# Editing a nanobody against the RNA chaperone Hfq

The target was the RNA chaperone Hfq from Caballeronia.

Target sequence: MSGNPNDIQANFLEALVREQKIVWVFLVNGIKLTGQLMSFDQYVLALQSPTGVQVVYKSAVSTVSESHAIVKPRTKERPSRDAA

Starting nanobody: QVQLVESGGGLVQAGGSLRLSCAASGRTSGPLFVGWFRQAPGKEREFVAVVIGNAGRTDYAHSVKGRFTISRDNAKNTVYLQMNSLKPEDTAVYYCAVILDLERPLDAAYWGQGTQVTVSS

Here is the predicted structure of the unmutated complex.
């Protein structure tokens, strides 16, 4: 459909697709998906993840946000399963 | 299935440069998160650098920032690690990997075979 400047959802998602952003898609069941938003329509998101492209139904989505994740270094909190 | 083949390792004097390549082969499109790791003798494997997404955002371990540059050629499905101002402490086997989760980078989906980099003083 044509762009509606007052459509907050479409404008937000269109920017993420255009800018090739890495996003977090939080599902209502508590799962977090990470990937690049490829496209969307009224009902679904097309998300490229490390394991492939998947369709995510918007009805299952709680939140979509740009991911600002950085690689987490290992901290020395305590030895766990290593042979330390 | 994705196979990763590293190349470009070797012996170099301190202060020198090397460029590593990681070619992804197989039937997959370019992986979303591709990183370099290294493992020195007697040490655990550690993160070096990652390129993120098709737009090519990058992140680096503190110890290599400013000296190493990761880049991606999407047309060749190849990731490069340009290593400048090399130090003996950079001596290690360098591994390319497809990362599943940036918050747990050592839990990679695929690893290359590794390429030896030796920096002599």
């Amino acid at each position: 459909m044509s762009g509606n400047p007052n459509d907050i959802q479409a404008n937000f998602l269109e920017a993420l697709v255009r800018e090739q952003k890495i996003v977090w898609v939080f599902l209502v069941n508590g799962i977090k998906l990470t990937g690049q938003l490829m496209s969307f329509d009224q009902y679904v998101l097309a998300l490229q993840s490390p394991t492939g492209v998947q369709v995510v139904y918007k009805s299952a989505v709680s939140t979509v946000s740009e991911s600002h994740a950085i690689v987490k270094p290992r901290t020395k909190e305590r030895p766990s399963r290593d042979a330390a | 299935q994705v196979q990763l083949v590293e190349s470009g390792g070797g012996l170099v004097q301190a202060g020198g440069s090397l460029r590593l390549s990681c070619a992804a082969s197989g039937r997959t499109s370019g992986p979303l998160f591709v990183g370099w790791f290294r493992q020195a003798p007697g040490k655990e494997r550690e993160f070096v650098a990652v390129v993120i997404g098709n737009a090519g955002r990058t992140d680096y371990a503190h110890s290599v920032k400013g000296r190493f540059t990761i880049s991606r050629d999407n047309a060749k499905n190849t990731v490069y690690l340009q290593m400048n101002s090399l130090k003996p402490e950079d001596t290690a086997v360098y591994y390319c990997a497809v990362i599943l989760d940036l918050e747990r980078p050592l839990d990679a989906a695929y690893w290359g075979q590794g390429t030896q980099v030796t920096v002599s003083s």

All structures and outcomes here were computed predictions, not laboratory measurements.

## 1. I99→R

Binder I99, in CDR3, only grazed target P50. In the I99→R variant, the predicted interaction was weaker than in the parent, meaning the best design so far, and the edit was dropped. No reliable binding pose emerged. So slight an original contact did not explain the loss.

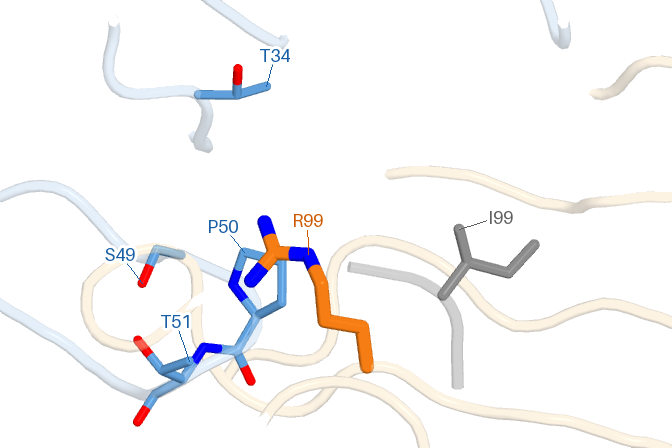
I99→R overlaid on the parent's pose near target T34 and P50, with the old side chain gray, the new one orange and target residues blue. The close-ups each come from a single predicted structure, whose polar contacts are dashed; the discussion ignores those that don't recur across predictions.

## 2. L102→E

Binder L102, in CDR3, rested against target V71 and formed a backbone-to-backbone hydrogen bond with target K72. With L102→E, predicted engagement faded, so leucine stayed. The model could not place this variant with confidence. A charged carboxylate probably suited the nonpolar valine poorly.

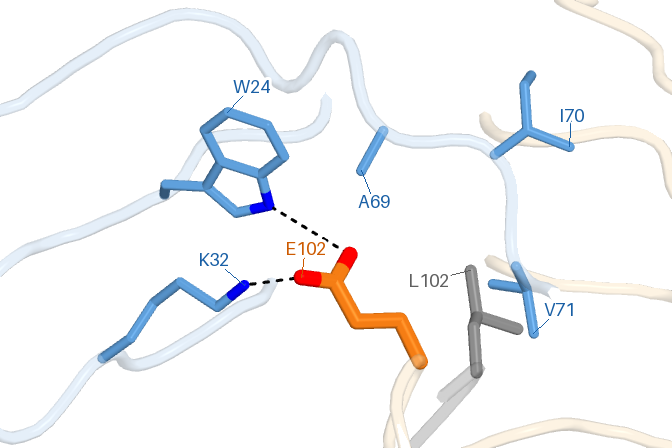
L102→E beside target A69, I70 and V71.

## 3. L32→I, L102→I and E103→A

Binder L32, in CDR1, nestled among target I22, G35, S49 and P50. In CDR3, L102 met target V71 and K72, and E103 leaned on target K72. Predicted affinity worsened with these edits, and the parent stood. No convincing complex formed. Branching nearer the backbone may have spoiled either leucine's fit, or alanine may have been too short, but the effects could not be separated.

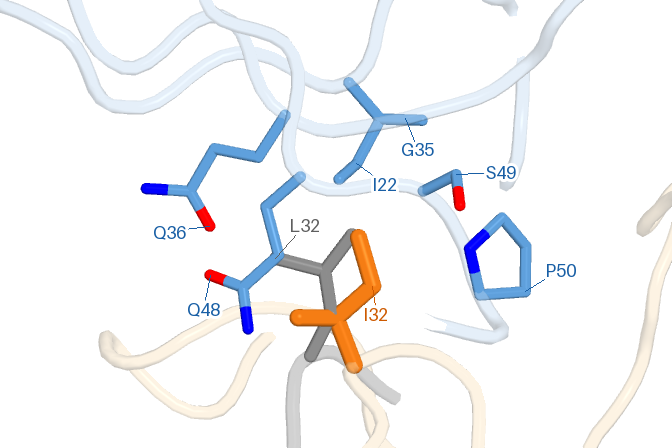
L32→I among target I22, G35, S49 and P50.

## 4. I52→Y, A55→S and D101→N

In the binder's CDR2, I52 lay against target I22 and A55 brushed target Q20, while D101 in CDR3 had no steady partner. The modelled interaction was weakened, and the variant was discarded. Its position on Hfq was uncertain. Tyrosine might have crowded target I22, although either companion edit could have contributed.

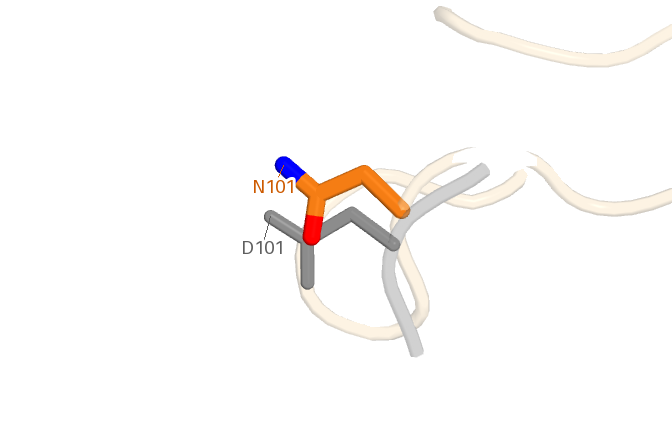
D101→N overlaid on the parent's pose, with no target residue near enough to draw.

## 5. V50→I

Binder V50, in CDR2, touched target V71. The V50→I variant's predicted engagement remained about steady, and the parent was retained. Isoleucine kept that contact, while binder L32 gained packing with target Q48, and binder N54 gained packing and a hydrogen bond with target Q36. The site apparently had room for an extra methyl group, but the added contacts brought no clear benefit.

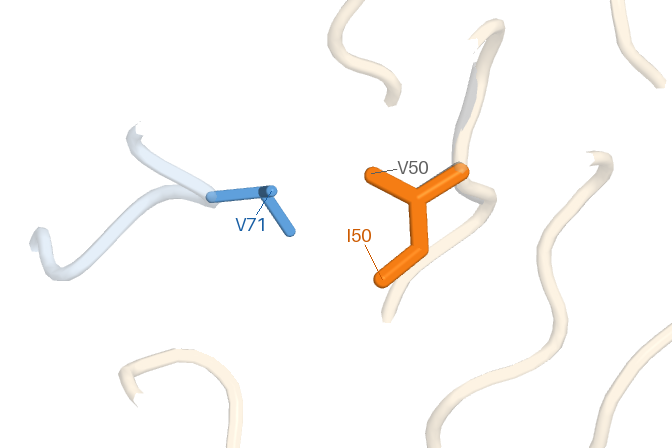
V50→I next to target V71.

## 6. D59→V

Binder D59, in CDR2, hydrogen-bonded to the backbone of target V71. After D59→V, computed affinity worsened, so aspartate stayed. No dependable pose was found. Valine's side chain could not accept a hydrogen bond, and either the lost polarity or its branched shape may have been the cause.

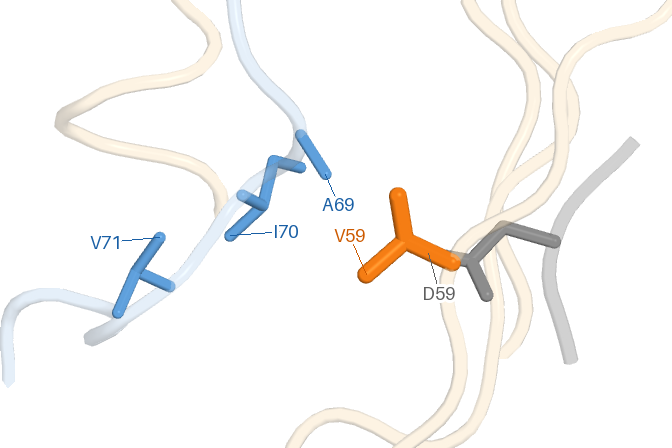
D59→V beside target A69, I70 and V71.

## 7. A55→T

Binder A55 made only glancing contact with target Q20. In the A55→T variant, the predicted interaction was roughly preserved, and the edit was not adopted. Threonine settled against target Q20, but binder V50 lost its contact with target V71, and binder N54 lost its backbone hydrogen bond to target Q36. The gain and losses plausibly cancelled.

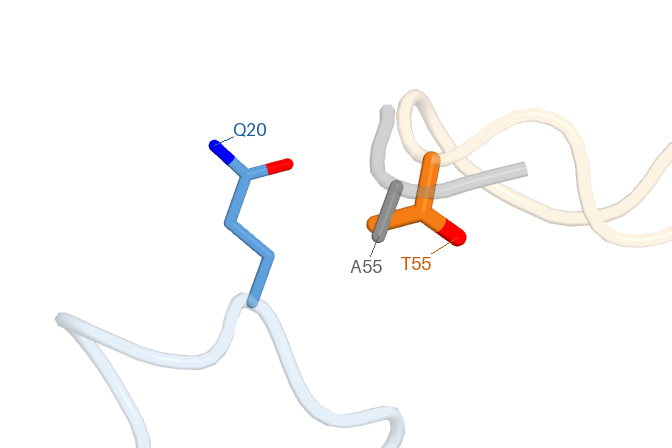
A55→T next to target Q20.

## 8. D59→E, E103→N and P105→L

Binder D59 bonded to the backbone of target V71, while CDR3 residues E103 and P105 lay against target K72 and V71, respectively. This variant's modelled engagement faded, leaving the parent in place. It had no well-defined pose. All the edits faced the same target loop, and any of them might have disturbed the fit there.

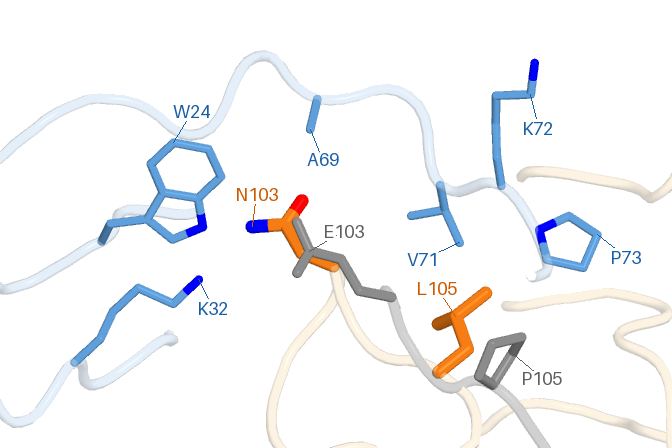
E103→N and P105→L near target V71, K72 and P73.

## 9. F33→L

The ring of binder F33, in CDR1, sat against target I22, T34 and P50. Predicted affinity worsened with F33→L, and phenylalanine was kept. The model settled on no clear arrangement. Since leucine was also hydrophobic, the result suggested that this patch needed the size or flat face of the ring.

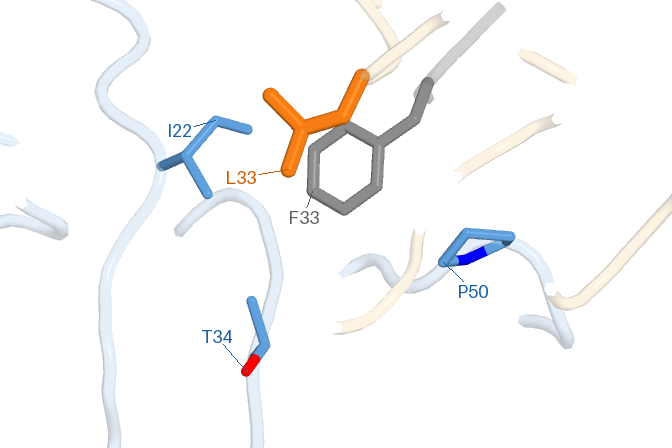
F33→L among target I22, T34 and P50.

## 10. R57→I

Binder R57, in CDR2, donated a hydrogen bond to the backbone of target A69. In the R57→I variant, the computed interaction was weakened, so the edit was set aside. No trustworthy pose remained. Isoleucine lacked both arginine's reach and its donor groups, which probably cost the binder a tie to this loop.

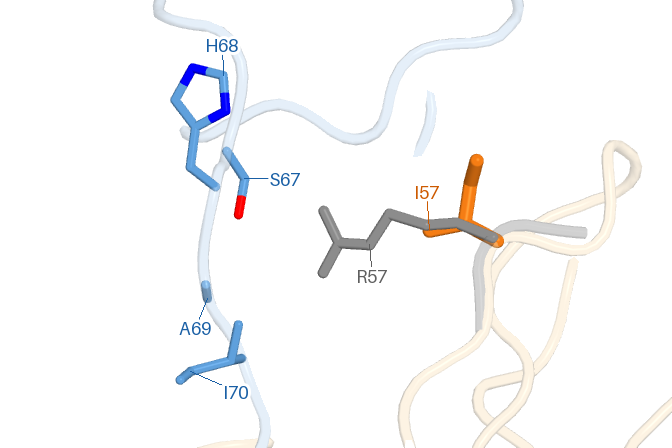
R57→I overlaid on the parent's pose near target H68, A69 and I70.

## 11. N54→Y, R57→Y and L102→Q

Binder N54, in CDR2, made a backbone hydrogen bond to target Q36. Binder R57 bonded to target A69, and binder L102 met target V71 and K72. Predicted engagement faded, and the parent stood. The variant could not be placed reliably. Earlier single edits at 57 and 102 had also fared badly, so this result said little about tyrosine at 54.

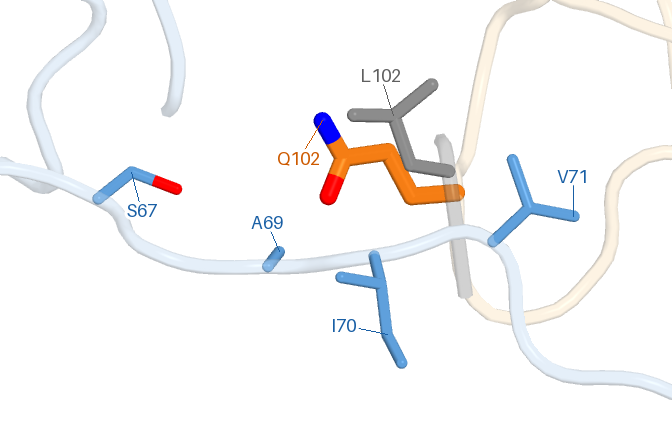
L102→Q overlaid on the parent's pose near target A69, I70 and V71.

## 12. S29→H

Binder S29, in CDR1, just reached target Q48. With S29→H, predicted affinity improved, and this variant became the parent. Histidine lightly touched target M38, Q48 and V53, and binder N54 gained packing against target Q36. The larger side chain may have filled out this edge of the interface, though such faint contacts gave only a partial explanation.

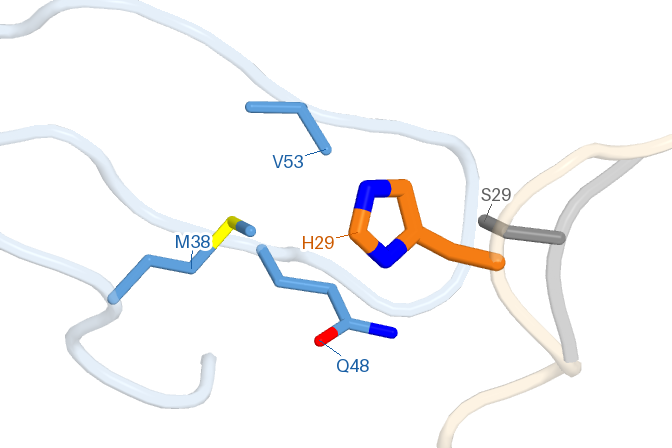
S29→H near target M38, Q48 and V53.

## 13. L32→Q, N54→Y and L102→Q

In the new parent, binder L32 contacted target I22, G35, Q36, Q48, S49 and P50. Binder N54 hydrogen-bonded to target Q36 and Q48, and binder L102 still met target V71 and K72. The modelled interaction was greatly weakened, and the edits were dropped. No credible pose was obtained. Replacing well-packed leucines with polar amides was a plausible cause, although no edit was isolated.

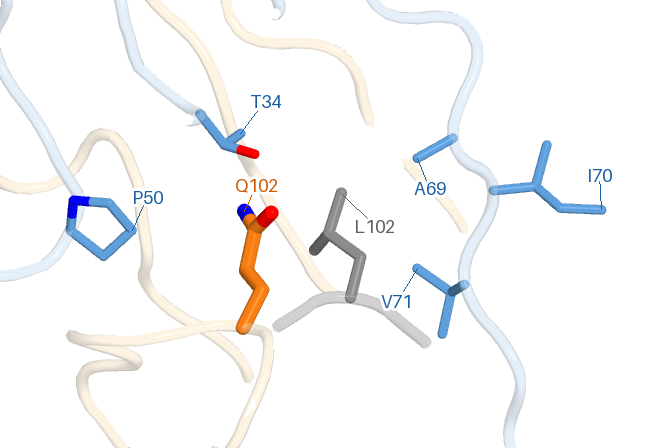
L102→Q overlaid on the parent's pose near target T34, P50 and V71.

## 14. E103→N

Binder E103 lay along target K72. The E103→N variant's predicted engagement faded sharply, so glutamate stayed. The binding geometry became uncertain. Shorter, neutral asparagine may have lost both packing and a general attraction to the positively charged target loop. The same edit could therefore have contributed to the loss in variant 8.

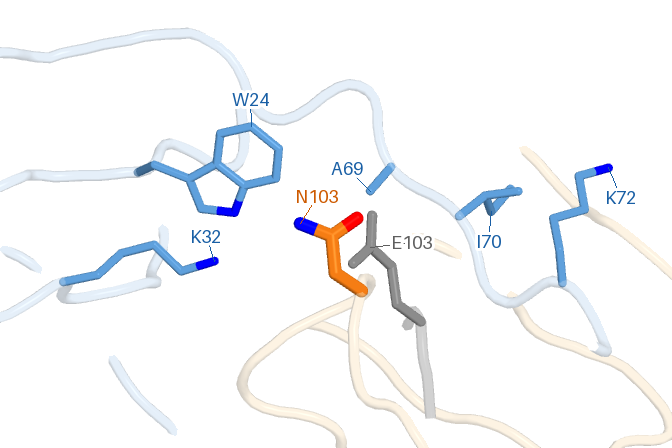
E103→N near target K32, A69 and K72.

## 15. N54→F

Binder N54 rested on target Q36, bonded to it through the backbone, and made side-chain hydrogen bonds to target Q36 and Q48. With N54→F, computed affinity improved greatly, and the variant became the parent.

Phenylalanine kept the backbone bond and lay against both glutamines. Elsewhere, binder E44 formed a salt bridge with target K76, and binder R104 gained contact with target T75 and R78. Exposed hydrogen bonds compete with water, so a broad ring covering the glutamines may have been worth more than the bonds it replaced. The distant contacts may also have helped.

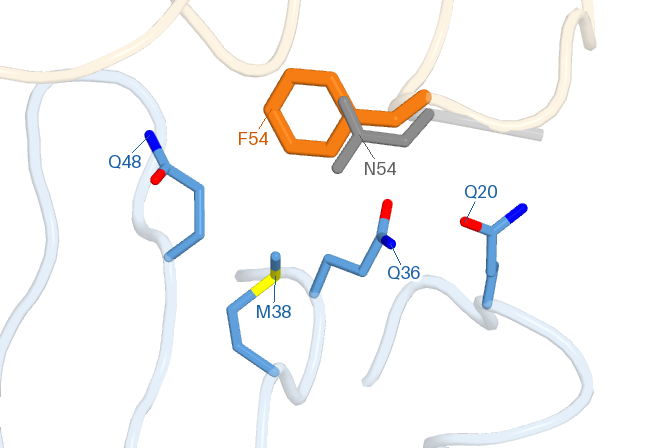
N54→F beside target Q36 and Q48.

## 16. H29→S, P31→N and F54→S

Binder H29 skimmed target M38, Q48 and V53, its CDR1 neighbour P31 grazed target P50, and binder F54 covered target Q36 and Q48. In this variant, the predicted interaction was much weakened, and the parent was kept.

Binder S29 brushed only target Q48, and binder N31 still grazed target P50. Binder S54 touched target Q20 and bonded to target Q36 through both backbone and side chain. Losses elsewhere included the backbone bond from binder G30 to target Q48 and the salt bridge to target K76. Gains, including a salt bridge from binder E103 to target K32, did not compensate. Removing the rings at 29 and 54, each helpful when introduced, was the likeliest cause.

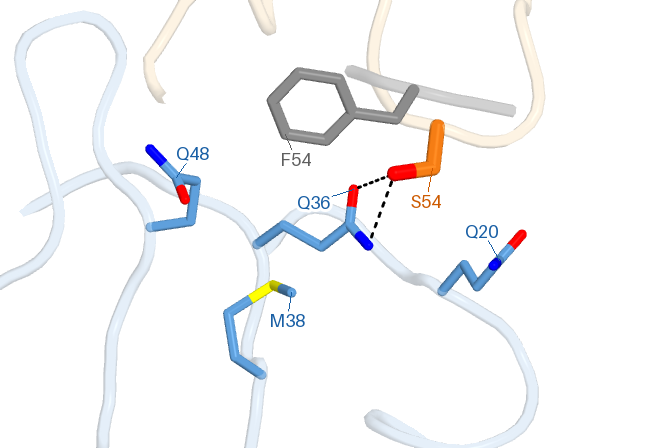
F54→S beside target Q20, Q36 and Q48.

## 17. T28→Y, A55→G and Y110→H

Binder T28, in CDR1, had no steady target contact, binder A55 now pressed on target Q20, and binder Y110, in CDR3, just reached target T51. This variant's predicted engagement intensified, and all its edits were carried forward.

Binder Y28 brushed target T51, binder G55 only grazed target Q20, and binder H110 had no steady partner. Binder F54 gained a backbone hydrogen bond to target Q20 and binder R104 met target E77, while the salt bridge to target K76 disappeared. Glycine's flexibility may have let CDR2 make the new bond, but no single edit could be credited.

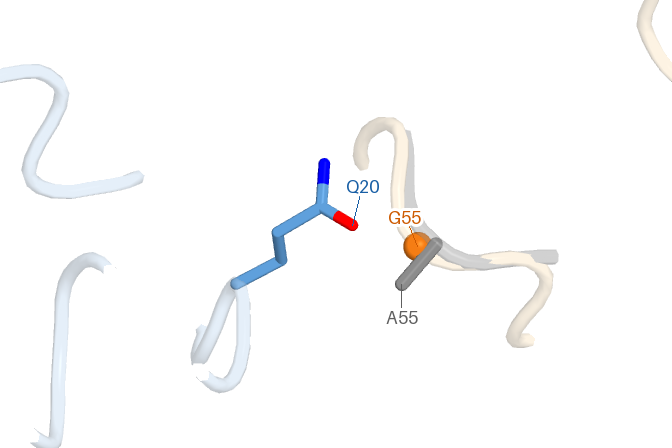
A55→G next to target Q20.

## 18. I52→V, G55→S and L102→R

Binder I52 sat against target I22, binder G55 skimmed target Q20, and binder L102 met target V71 and K72. Modelled affinity worsened greatly, and the parent stood. The model found no secure placement. A shorter side chain at 52, a less flexible backbone at 55 or a bulky charge beside target V71 could each have contributed.

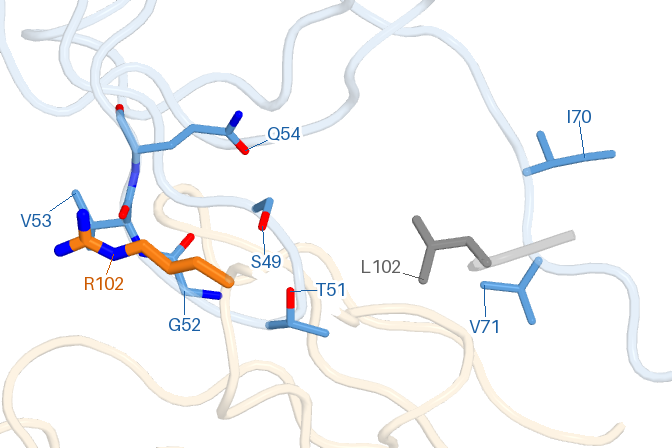
L102→R overlaid on the parent's pose near target T51, I70 and V71.

## What the predictions favor against Hfq

The best design was variant 17, which carried T28→Y, S29→H, N54→F, A55→G and Y110→H. It was predicted to bind far better than the starting nanobody, with a confidently modelled interface.

Final sequence: QVQLVESGGGLVQAGGSLRLSCAASGRYHGPLFVGWFRQAPGKEREFVAVVIGFGGRTDYAHSVKGRFTISRDNAKNTVYLQMNSLKPEDTAVYYCAVILDLERPLDAAHWGQGTQVTVSS

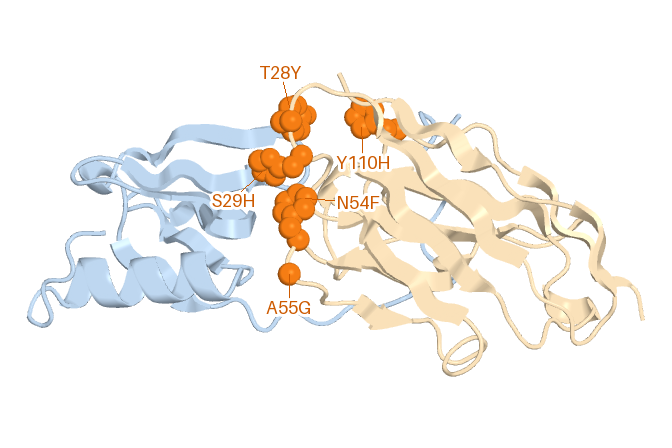
The whole final complex, with the target pale blue, the binder pale orange and the side chains that differ from the start as orange spheres.

The predictions favor closely fitted nonpolar side chains on two parts of the target. Around target I22 and P50, these are binder L32, F33 and I52, with the ring at 33 preferred over leucine. Around target V71 and P73, they are binder L102, P105 and framework F47, with L102 also pairing with the backbone of target K72.

Along that same target loop, the models prefer to keep the binder's charged residues: R57 for its bond to target A69, D59 beside target V71, and E103 against target K72. Near target Q36 and Q48, they favor rings, with phenylalanine at binder position 54 and histidine at 29, which hydrogen-bonded to target Q48 in the final complex. Binder positions 50 and 55 appear to tolerate modest changes.

The predictions argue against putting a charge at binder position 102, replacing R57 or D59 with a branched hydrophobic residue, or trading E103 for a shorter, neutral one. They also caution against judging an edit by added contacts alone, since new packing and hydrogen bonds sometimes left predicted binding no better.